Interviewer: The target is an antitoxin Xre/MbcA/ParS-like toxin-binding domain-containing protein from Acinetobacter.

Target sequence: MNNETDISKSQVLAIAIFNLAEQLQLQEFELALVLDLSKAELSSIINQKELEPDTTAGKRAITLINIYQALFSLTGGDLSWMRQFINSPNKLLDEQTPRSLIQTEHGLSAVLRLLGRLQPH

Starting minibinder: MRERQEDFARRVQALENIEAEYEIEQLGEDRWLLRVHVYELDAPSDEEGRAELIVEVREDDLRLRMALGNLSPDARRQVRHQAMEFLFGLL

This is the structural model for those sequences.
């Protein structure tokens, strides 16, 4: 079987998204909505610790991780500011919260675009 | 808007062990560009202990760029804190 240096992309993605959910305090039902998964489908991923990148859920997870990375860069990794951003209504998002917006495909893209404008490289 | 950008720049200037200079330029009727140049006191060289923040603000757009990597960890944390307070005050 694989050693630690041969961790699959699916395992890396699952680990990353579960760590992200913990740090941003996303509840399990919220994560299921973000990933466009049923409760049972998410439970299966949690038990297997694998999330296939080339699925709808995998692509949405990658987008959410990019959001997290941009937010981490902006705030210097300060969880208090990161959580405040996620939870606060935002004028540039039509007074919607990033937490609610990430639950749709369009909203995920909108939040990622906003963060790119806040720190355009 | 100009007043908020100036208040932010002065808050950075007030940080301990930091000097800062800032410039505010009007790019259009409702567009303002703020540049803050940060210099950490007692830096080992002219190239270390320096940072730059660039903020462009319009009524319907906000862009913030921070290049803080050459500051000490404490100075970086303090400057970023002020930037976050400013940013969240606009959102």
């Amino acid at each position: 079987m694989n050693n630690e240096t041969d961790i699959s992309k699916s395992q890396v993605l699952a680990i990353a998204i579960f760590n992200l959910a913990e740090q941003l305090q996303l509840q399990e039902f919220e994560l299921a909505l973000v990933l466009d998964l049923s409760k049972a489908e998410l439970s299966s991923i949690i038990n297997q610790k694998e999330l296939e990148p080339d699925t709808t859920a995998g692509k949405r997870a990658i987008t959410l991780i990019n959001i997290y990375q941009a937010l981490f860069s902006l705030t210097g990794g300060d969880l208090s500011w990161m959580r405040q951003f996620i939870n606060s209504p935002n004028k540039l998002l039509d007074e919607q919260t990033p937490r609610s917006l990430i639950q749709t495909e369009h909203g995920l893209s909108a939040v990622l675009r906003l963060l790119g404008r806040l720190q355009p490289h | 808007m100009r007043e908020r950008q100036e208040d932010f720049a002065r808050r950075v200037q007030a940080l301990e062990n930091i000097e800062a200079e800032y410039e505010i330029e009007q790019l259009g009727e409702d567009r303002w560009l703020l540049r803050v140049h940060v210099y950490e006191l007692d830096a080992p060289s002219d190239e270390e202990g320096r940072a730059e923040l660039i903020v462009e603000v319009r009524e319907d757009d906000l862009r913030l760029r921070m290049a803080l990597g050459n500051l000490s960890p404490d100075a970086r944390r303090q400057v970023r804190h002020q930037a976050m307070e400013f940013l969240f005050g606009l959102l």

Designer: Every structure and binding outcome here is a computed prediction, not a measurement.

Interviewer: What happens when the binder takes R80Q and L90G?

Designer: That mutant is predicted to bind far more weakly, so the starting design remains the parent sequence. R80, in the binder's second helix, hydrogen-bonds to the backbone of target S73 and L74 and rests against T75 and G76, while binder L90 only grazes target K91. The mutant has no reliable placement. Glutamine may lack the reach, and glycine may loosen the helix.

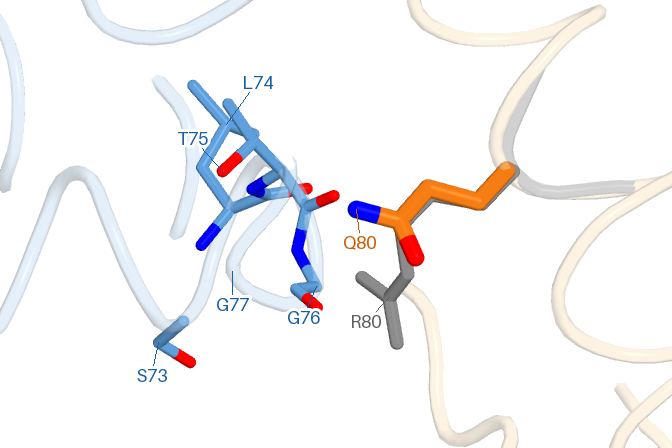
R80Q on the parent's pose near target S73, L74, T75 and G76, with the old side chain gray, the new one orange and target residues blue. Only one of the repeated predictions is pictured each time, with dashes for its possible hydrogen bonds; the text counts only contacts that most of the models share.

Interviewer: What about L62E with M84I?

Designer: These replacements are expected to hurt badly. L62, on the binder's fourth strand, lies against target L118, and M84, on its second helix, meets target L74, T75 and W81. No dependable complex emerges. A charge beside leucine and a branched residue in place of flexible methionine could each spoil the fit.

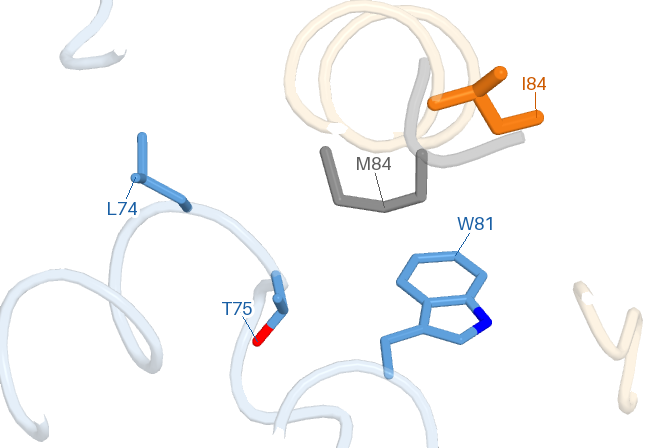
M84I beside target L74, T75 and W81.

Interviewer: And L64A with L91M?

Designer: This mutant is predicted to bind much more tightly and becomes the parent sequence. On the strand, L64 only brushes the target, whereas A64 forms backbone hydrogen bonds with target R117 and Q119 and sits against L118. A smaller side chain may let the backbones approach. At the binder's tip, M91 keeps leucine's contacts with target N90, K91 and L92 and adds L118, which binder L87 no longer packs against. Either replacement could account for the gain.

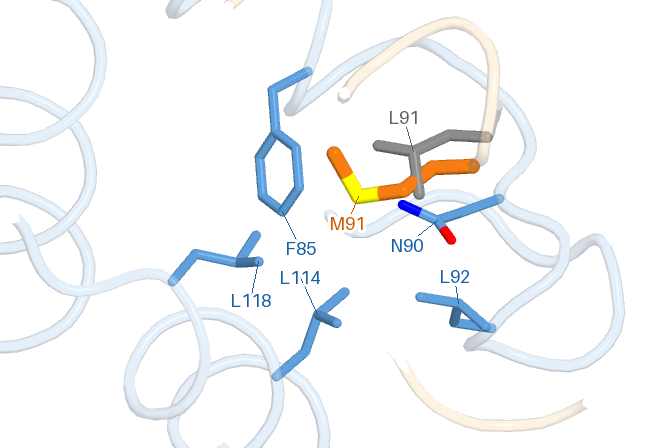
L91M among target F85, N90, L92, L114 and L118.

Interviewer: How do A64N and M66Y fare on that parent sequence?

Designer: Predicted binding is far weaker. Both sit on the fourth strand, where A64 pairs with the target backbone and M66 skims target L74, Q119 and P120. Larger side chains might push the strand away, though the mutant's position is too uncertain to tell.

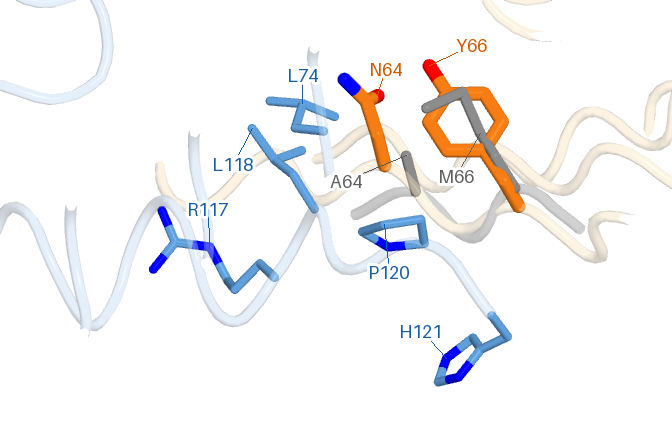
A64N and M66Y on the parent's pose, near target L74, R117, L118, P120 and H121.

Interviewer: What do A67G and R80L do?

Designer: They are expected to hurt greatly, leaving no clear binding arrangement. Binder A67 has no lasting target contact, but glycine could make its strand floppier. Leucine at 80 cannot reproduce the hydrogen bond from arginine's side chain to the backbone of target L74.

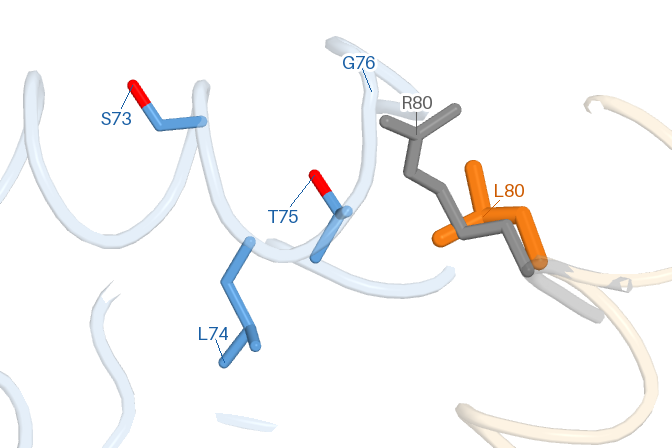
R80L on the parent's pose, beside target S73, L74, T75 and G76.

Interviewer: Suppose the replacements are R63N and A64E.

Designer: The binder is then predicted to bind much more weakly, with no trustworthy pose. In the parent sequence, R63 leans on target R117 and A64 fits against target L118. Asparagine offers less surface for packing, and glutamate may force bulk and charge between closely paired chains.

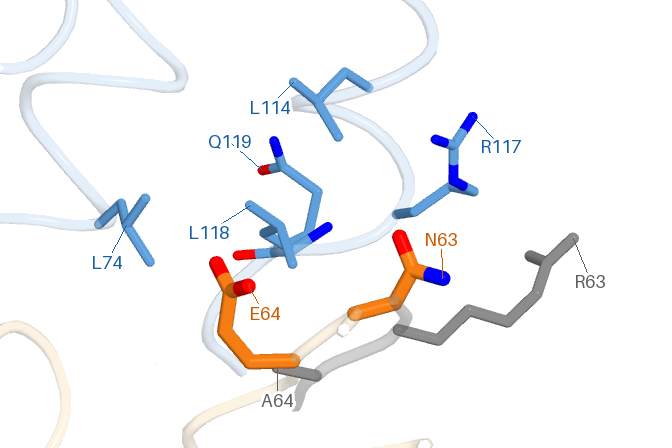
A64E and R63N on the parent's pose, near target L74, L114, R117, L118 and Q119.

Interviewer: How about L62T and M91T?

Designer: Those are expected to hurt severely. Binder L62 and M91 both contact target L92 and L118, forming a hydrophobic cluster. The mutant cannot be placed reliably, but short, polar threonines would probably cover those leucines poorly.

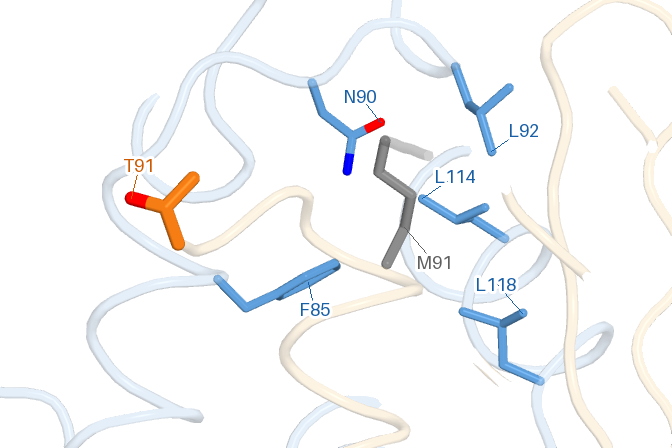
M91T on the parent's pose, among target F85, N90, L92, L114 and L118.

Interviewer: What comes of D60F with A67I?

Designer: Much weaker binding is predicted, without a settled pose. D60, in a binder loop, hardly reaches target L92, and A67 has no consistent partner on the target. The contacts don't explain this loss.

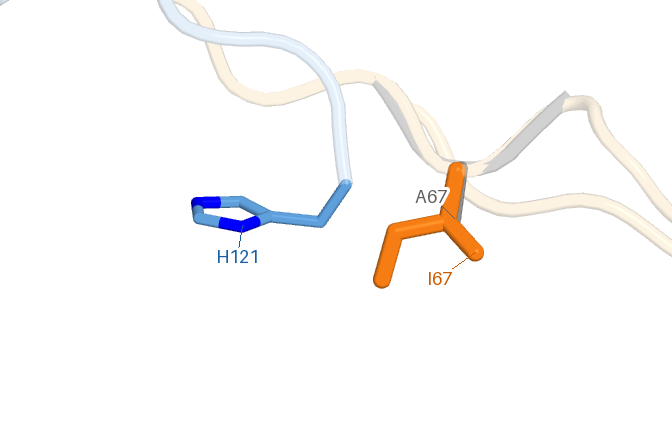
A67I on the parent's pose, near target H121.

Interviewer: And R65L alone?

Designer: It is expected to hurt a great deal. Binder R65 has no stable target contact in this parent sequence, yet the leucine mutant has no convincing placement. Arginine may support the fourth strand or keep its surface polar, but the contacts give no answer.

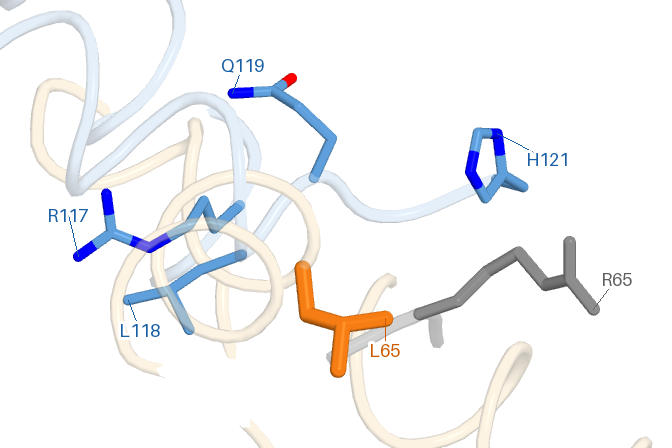
R65L on the parent's pose, near target R117, L118, Q119 and H121.

Interviewer: Where do D46P and A67N lead?

Designer: The mutant is predicted to bind more tightly, so both enter the parent sequence. Binder loop position 46 stays out of lasting contact with the target before and after. N67 gains a faint touch on target H121, while binder D61 stops packing against target R117. Proline might stiffen the loop, or asparagine suit the polar edge, but these contacts hardly explain the gain.

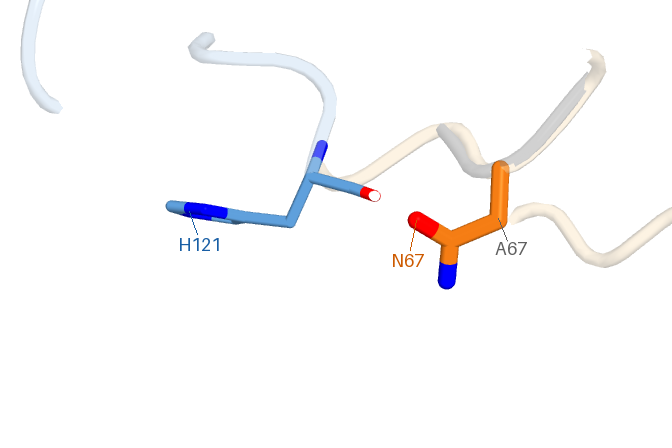
A67N beside target H121.

Interviewer: What is the effect of R63Y with E85P?

Designer: The pair is expected to hurt sharply. Y63 still meets target R117, and P85 still meets target W81. Elsewhere, binder L62 loses target L118, and binder M66 and M91 lose backbone hydrogen bonds to target H121 and K91, respectively. New packing appears, binder L87 against target L118 and binder F88 against target L71 and T75. Proline may distort the second helix and shift the interface, though tyrosine could contribute.

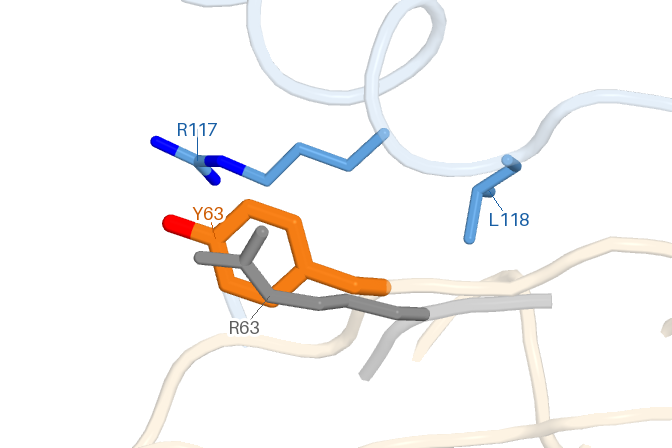
R63Y beside target R117 and L118.

Interviewer: How does the mutant with R80Y and M91I compare?

Designer: It is predicted to bind far more weakly, and its position is unresolved. Tyrosine is unlikely to mimic R80's hydrogen bonds to the backbone of target S73 and L74. Isoleucine, shorter and branched, may not span target N90, L92 and L118 as M91 does.

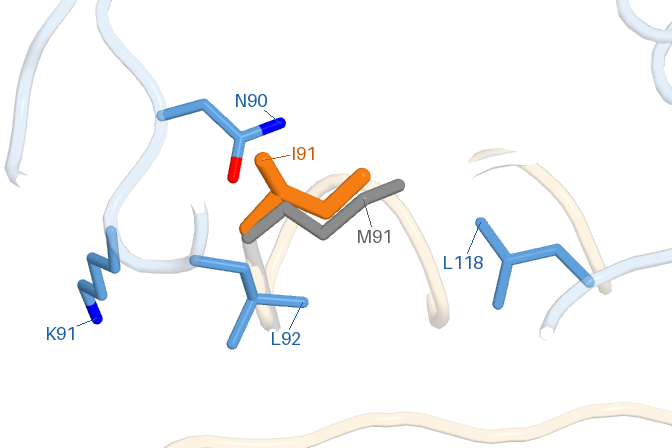
M91I on the parent's pose, among target N90, K91, L92 and L118.

Interviewer: And R63Y paired with F88V?

Designer: That is expected to hurt heavily. F88, on the binder's second helix, normally nestles against target W81, Q84 and F85. Here the binder is modelled elsewhere, with V88 on target I62 and I65, and Y63 leaving target R117 for S8. Valine may be too small for the aromatic patch, although its effect isn't isolated.

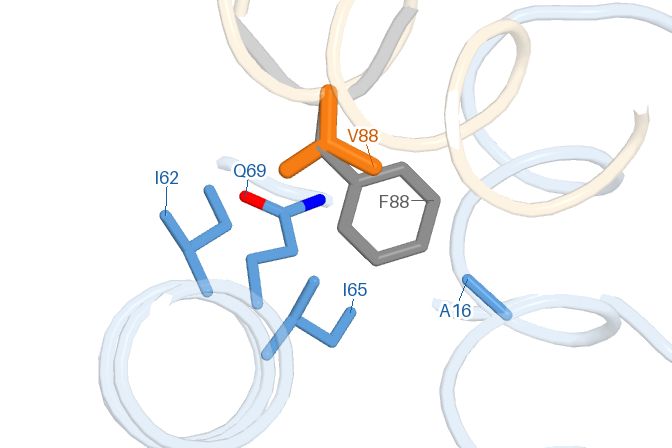
F88V near target A16, I62, I65 and Q69, with the parent laid onto the mutant's pose.

Interviewer: What about R63Q with F88H?

Designer: Binding is predicted to be much weaker, with no well-defined complex. Histidine keeps a ring but is more polar than phenylalanine, which may suit target W81 and F85 poorly. Glutamine could also give up R63's packing against target R117.

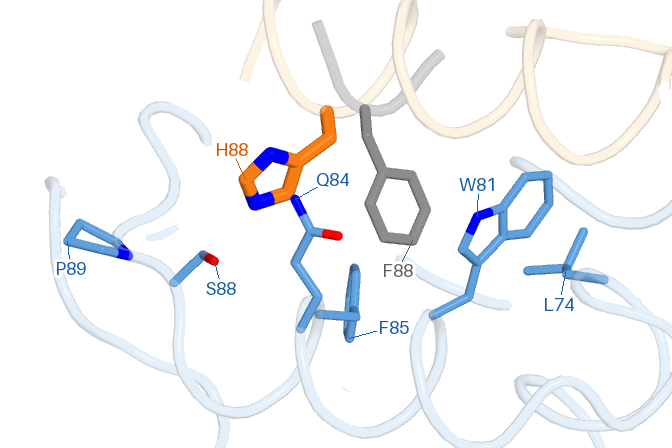
F88H among target L74, W81, Q84, F85, S88 and P89.

Interviewer: What follows from L62F and A64L?

Designer: This mutant is predicted to bind far more weakly. Binder position 62 leaves target L92 and L118 for K9 and V12. Position 64 trades its backbone bond with target R117 for one with I7, and packs against target I7 and V12. The relocation suggests that the original site cannot fit the added bulk.

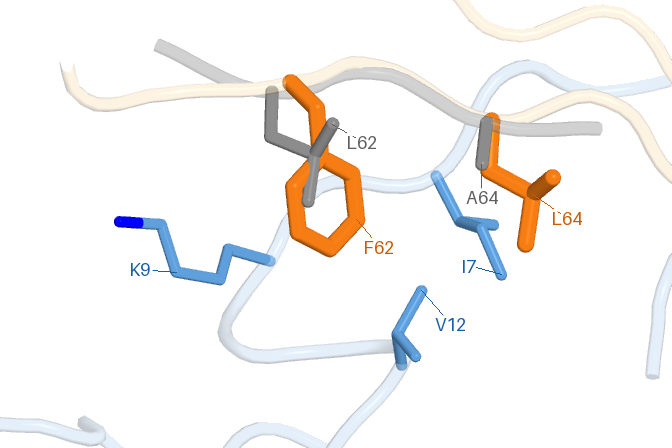
A64L and L62F near target I7, K9 and V12, with the parent laid onto the mutant's pose.

Interviewer: And M66L alone?

Designer: It is expected to help, and it joins the parent sequence. M66 has a backbone hydrogen bond to target H121, whereas L66 only lightly touches target L74 and P120. Binder D61 also regains its packing against target R117. Leucine may seat the strand better, though its own sparse contacts don't establish why.

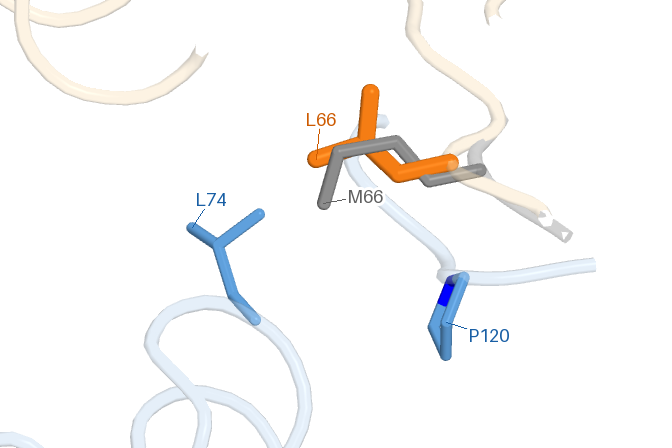
M66L beside target L74 and P120.

Interviewer: How do R80L and E85R fare together?

Designer: They are expected to hurt badly, and the mutant cannot be positioned with any certainty. On the binder's second helix, R80 hydrogen-bonds to the backbone of target L74 and lies along T75 and G76, while binder E85 rests on target W81. Leucine's side chain cannot donate that bond, and arginine at 85 reverses the charge and adds length beside the tryptophan. Either change might unsettle the helix's fit.

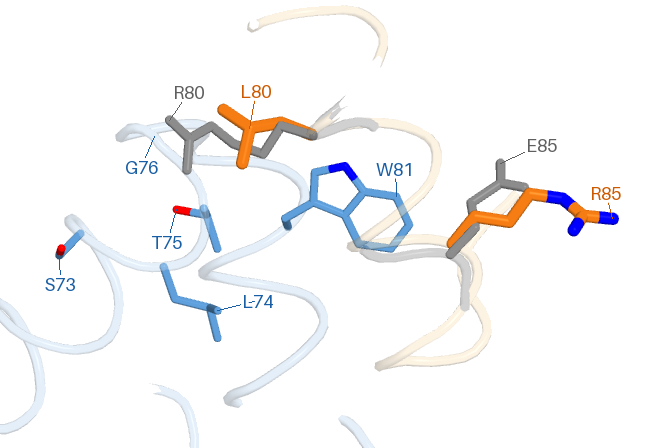
R80L and E85R on the parent's pose, near target S73, L74, T75, G76 and W81.

Interviewer: What does N67L do?

Designer: That mutant is predicted to bind more weakly, so N67 stays. Asparagine grazes target P120 and H121, and leucine grazes only H121. A polar side chain may suit this edge better, but such faint contacts are thin evidence.

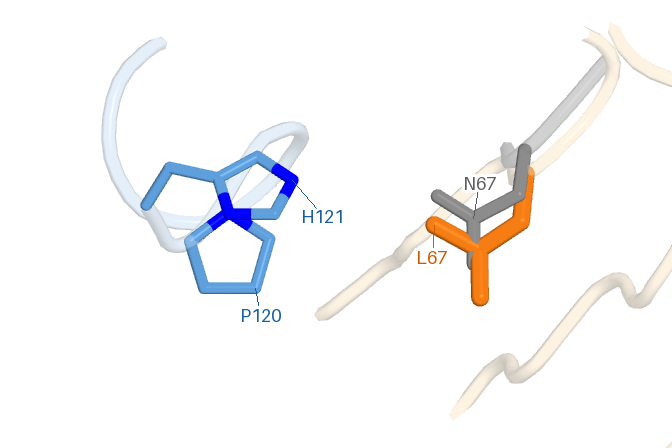
N67L beside target P120 and H121.

Interviewer: Which design comes out best overall?

Designer: The one carrying D46P, L64A, M66L, A67N and L91M. It is predicted to bind far more tightly than the starting design, and its interface is modelled with confidence.

Final minibinder: MRERQEDFARRVQALENIEAEYEIEQLGEDRWLLRVHVYELDAPSPEEGRAELIVEVREDDLRARLNLGNLSPDARRQVRHQAMEFLFGLM

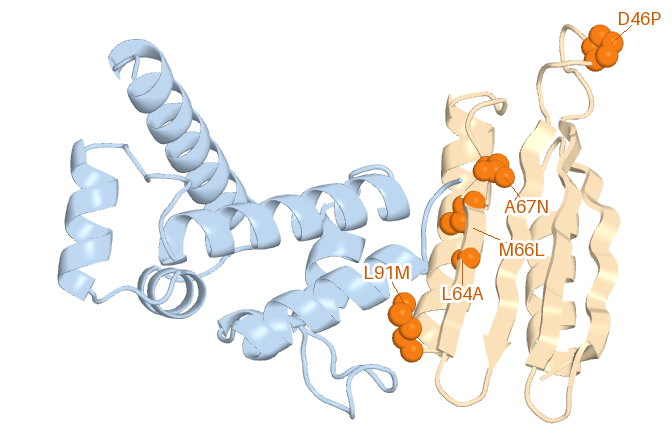
The whole final complex, with the target pale blue, the binder pale orange and the side chains that differ from the start shown as orange spheres.

Interviewer: So what does this target want from a binder?

Designer: The predictions favor a strand and a helix that together cover a largely hydrophobic site. On the binder's strand, they favor a small residue at 64, where alanine sits against target L118 and pairs its backbone with target R117 and Q119. Around it, binder L62 covers target L92 and L118, D61 forms a salt bridge with target R117, and R63 lies against that same arginine. Single replacements support arginine over leucine at 65, leucine over methionine at 66 and asparagine over leucine at 67.

On the binder's helix, the favored residues are arginine at 80, reaching the backbone of target L74, flexible methionine at 84 against target L74, T75 and W81, and phenylalanine at 88 against target W81, Q84 and F85. Binder H81 and E85 also flank target W81. At the tip, a long, unbranched methionine at 91 spans target N90, L92 and L118.

The predictions argue against bulk or charge at binder position 64, polar or aromatic residues at 62, small or polar ones at 88, and side chains that branch close to the backbone at 84 or 91. They also disfavor losing R80 or putting proline or glycine into the second helix. Those warnings come from paired replacements, so the blame on any one position remains an inference.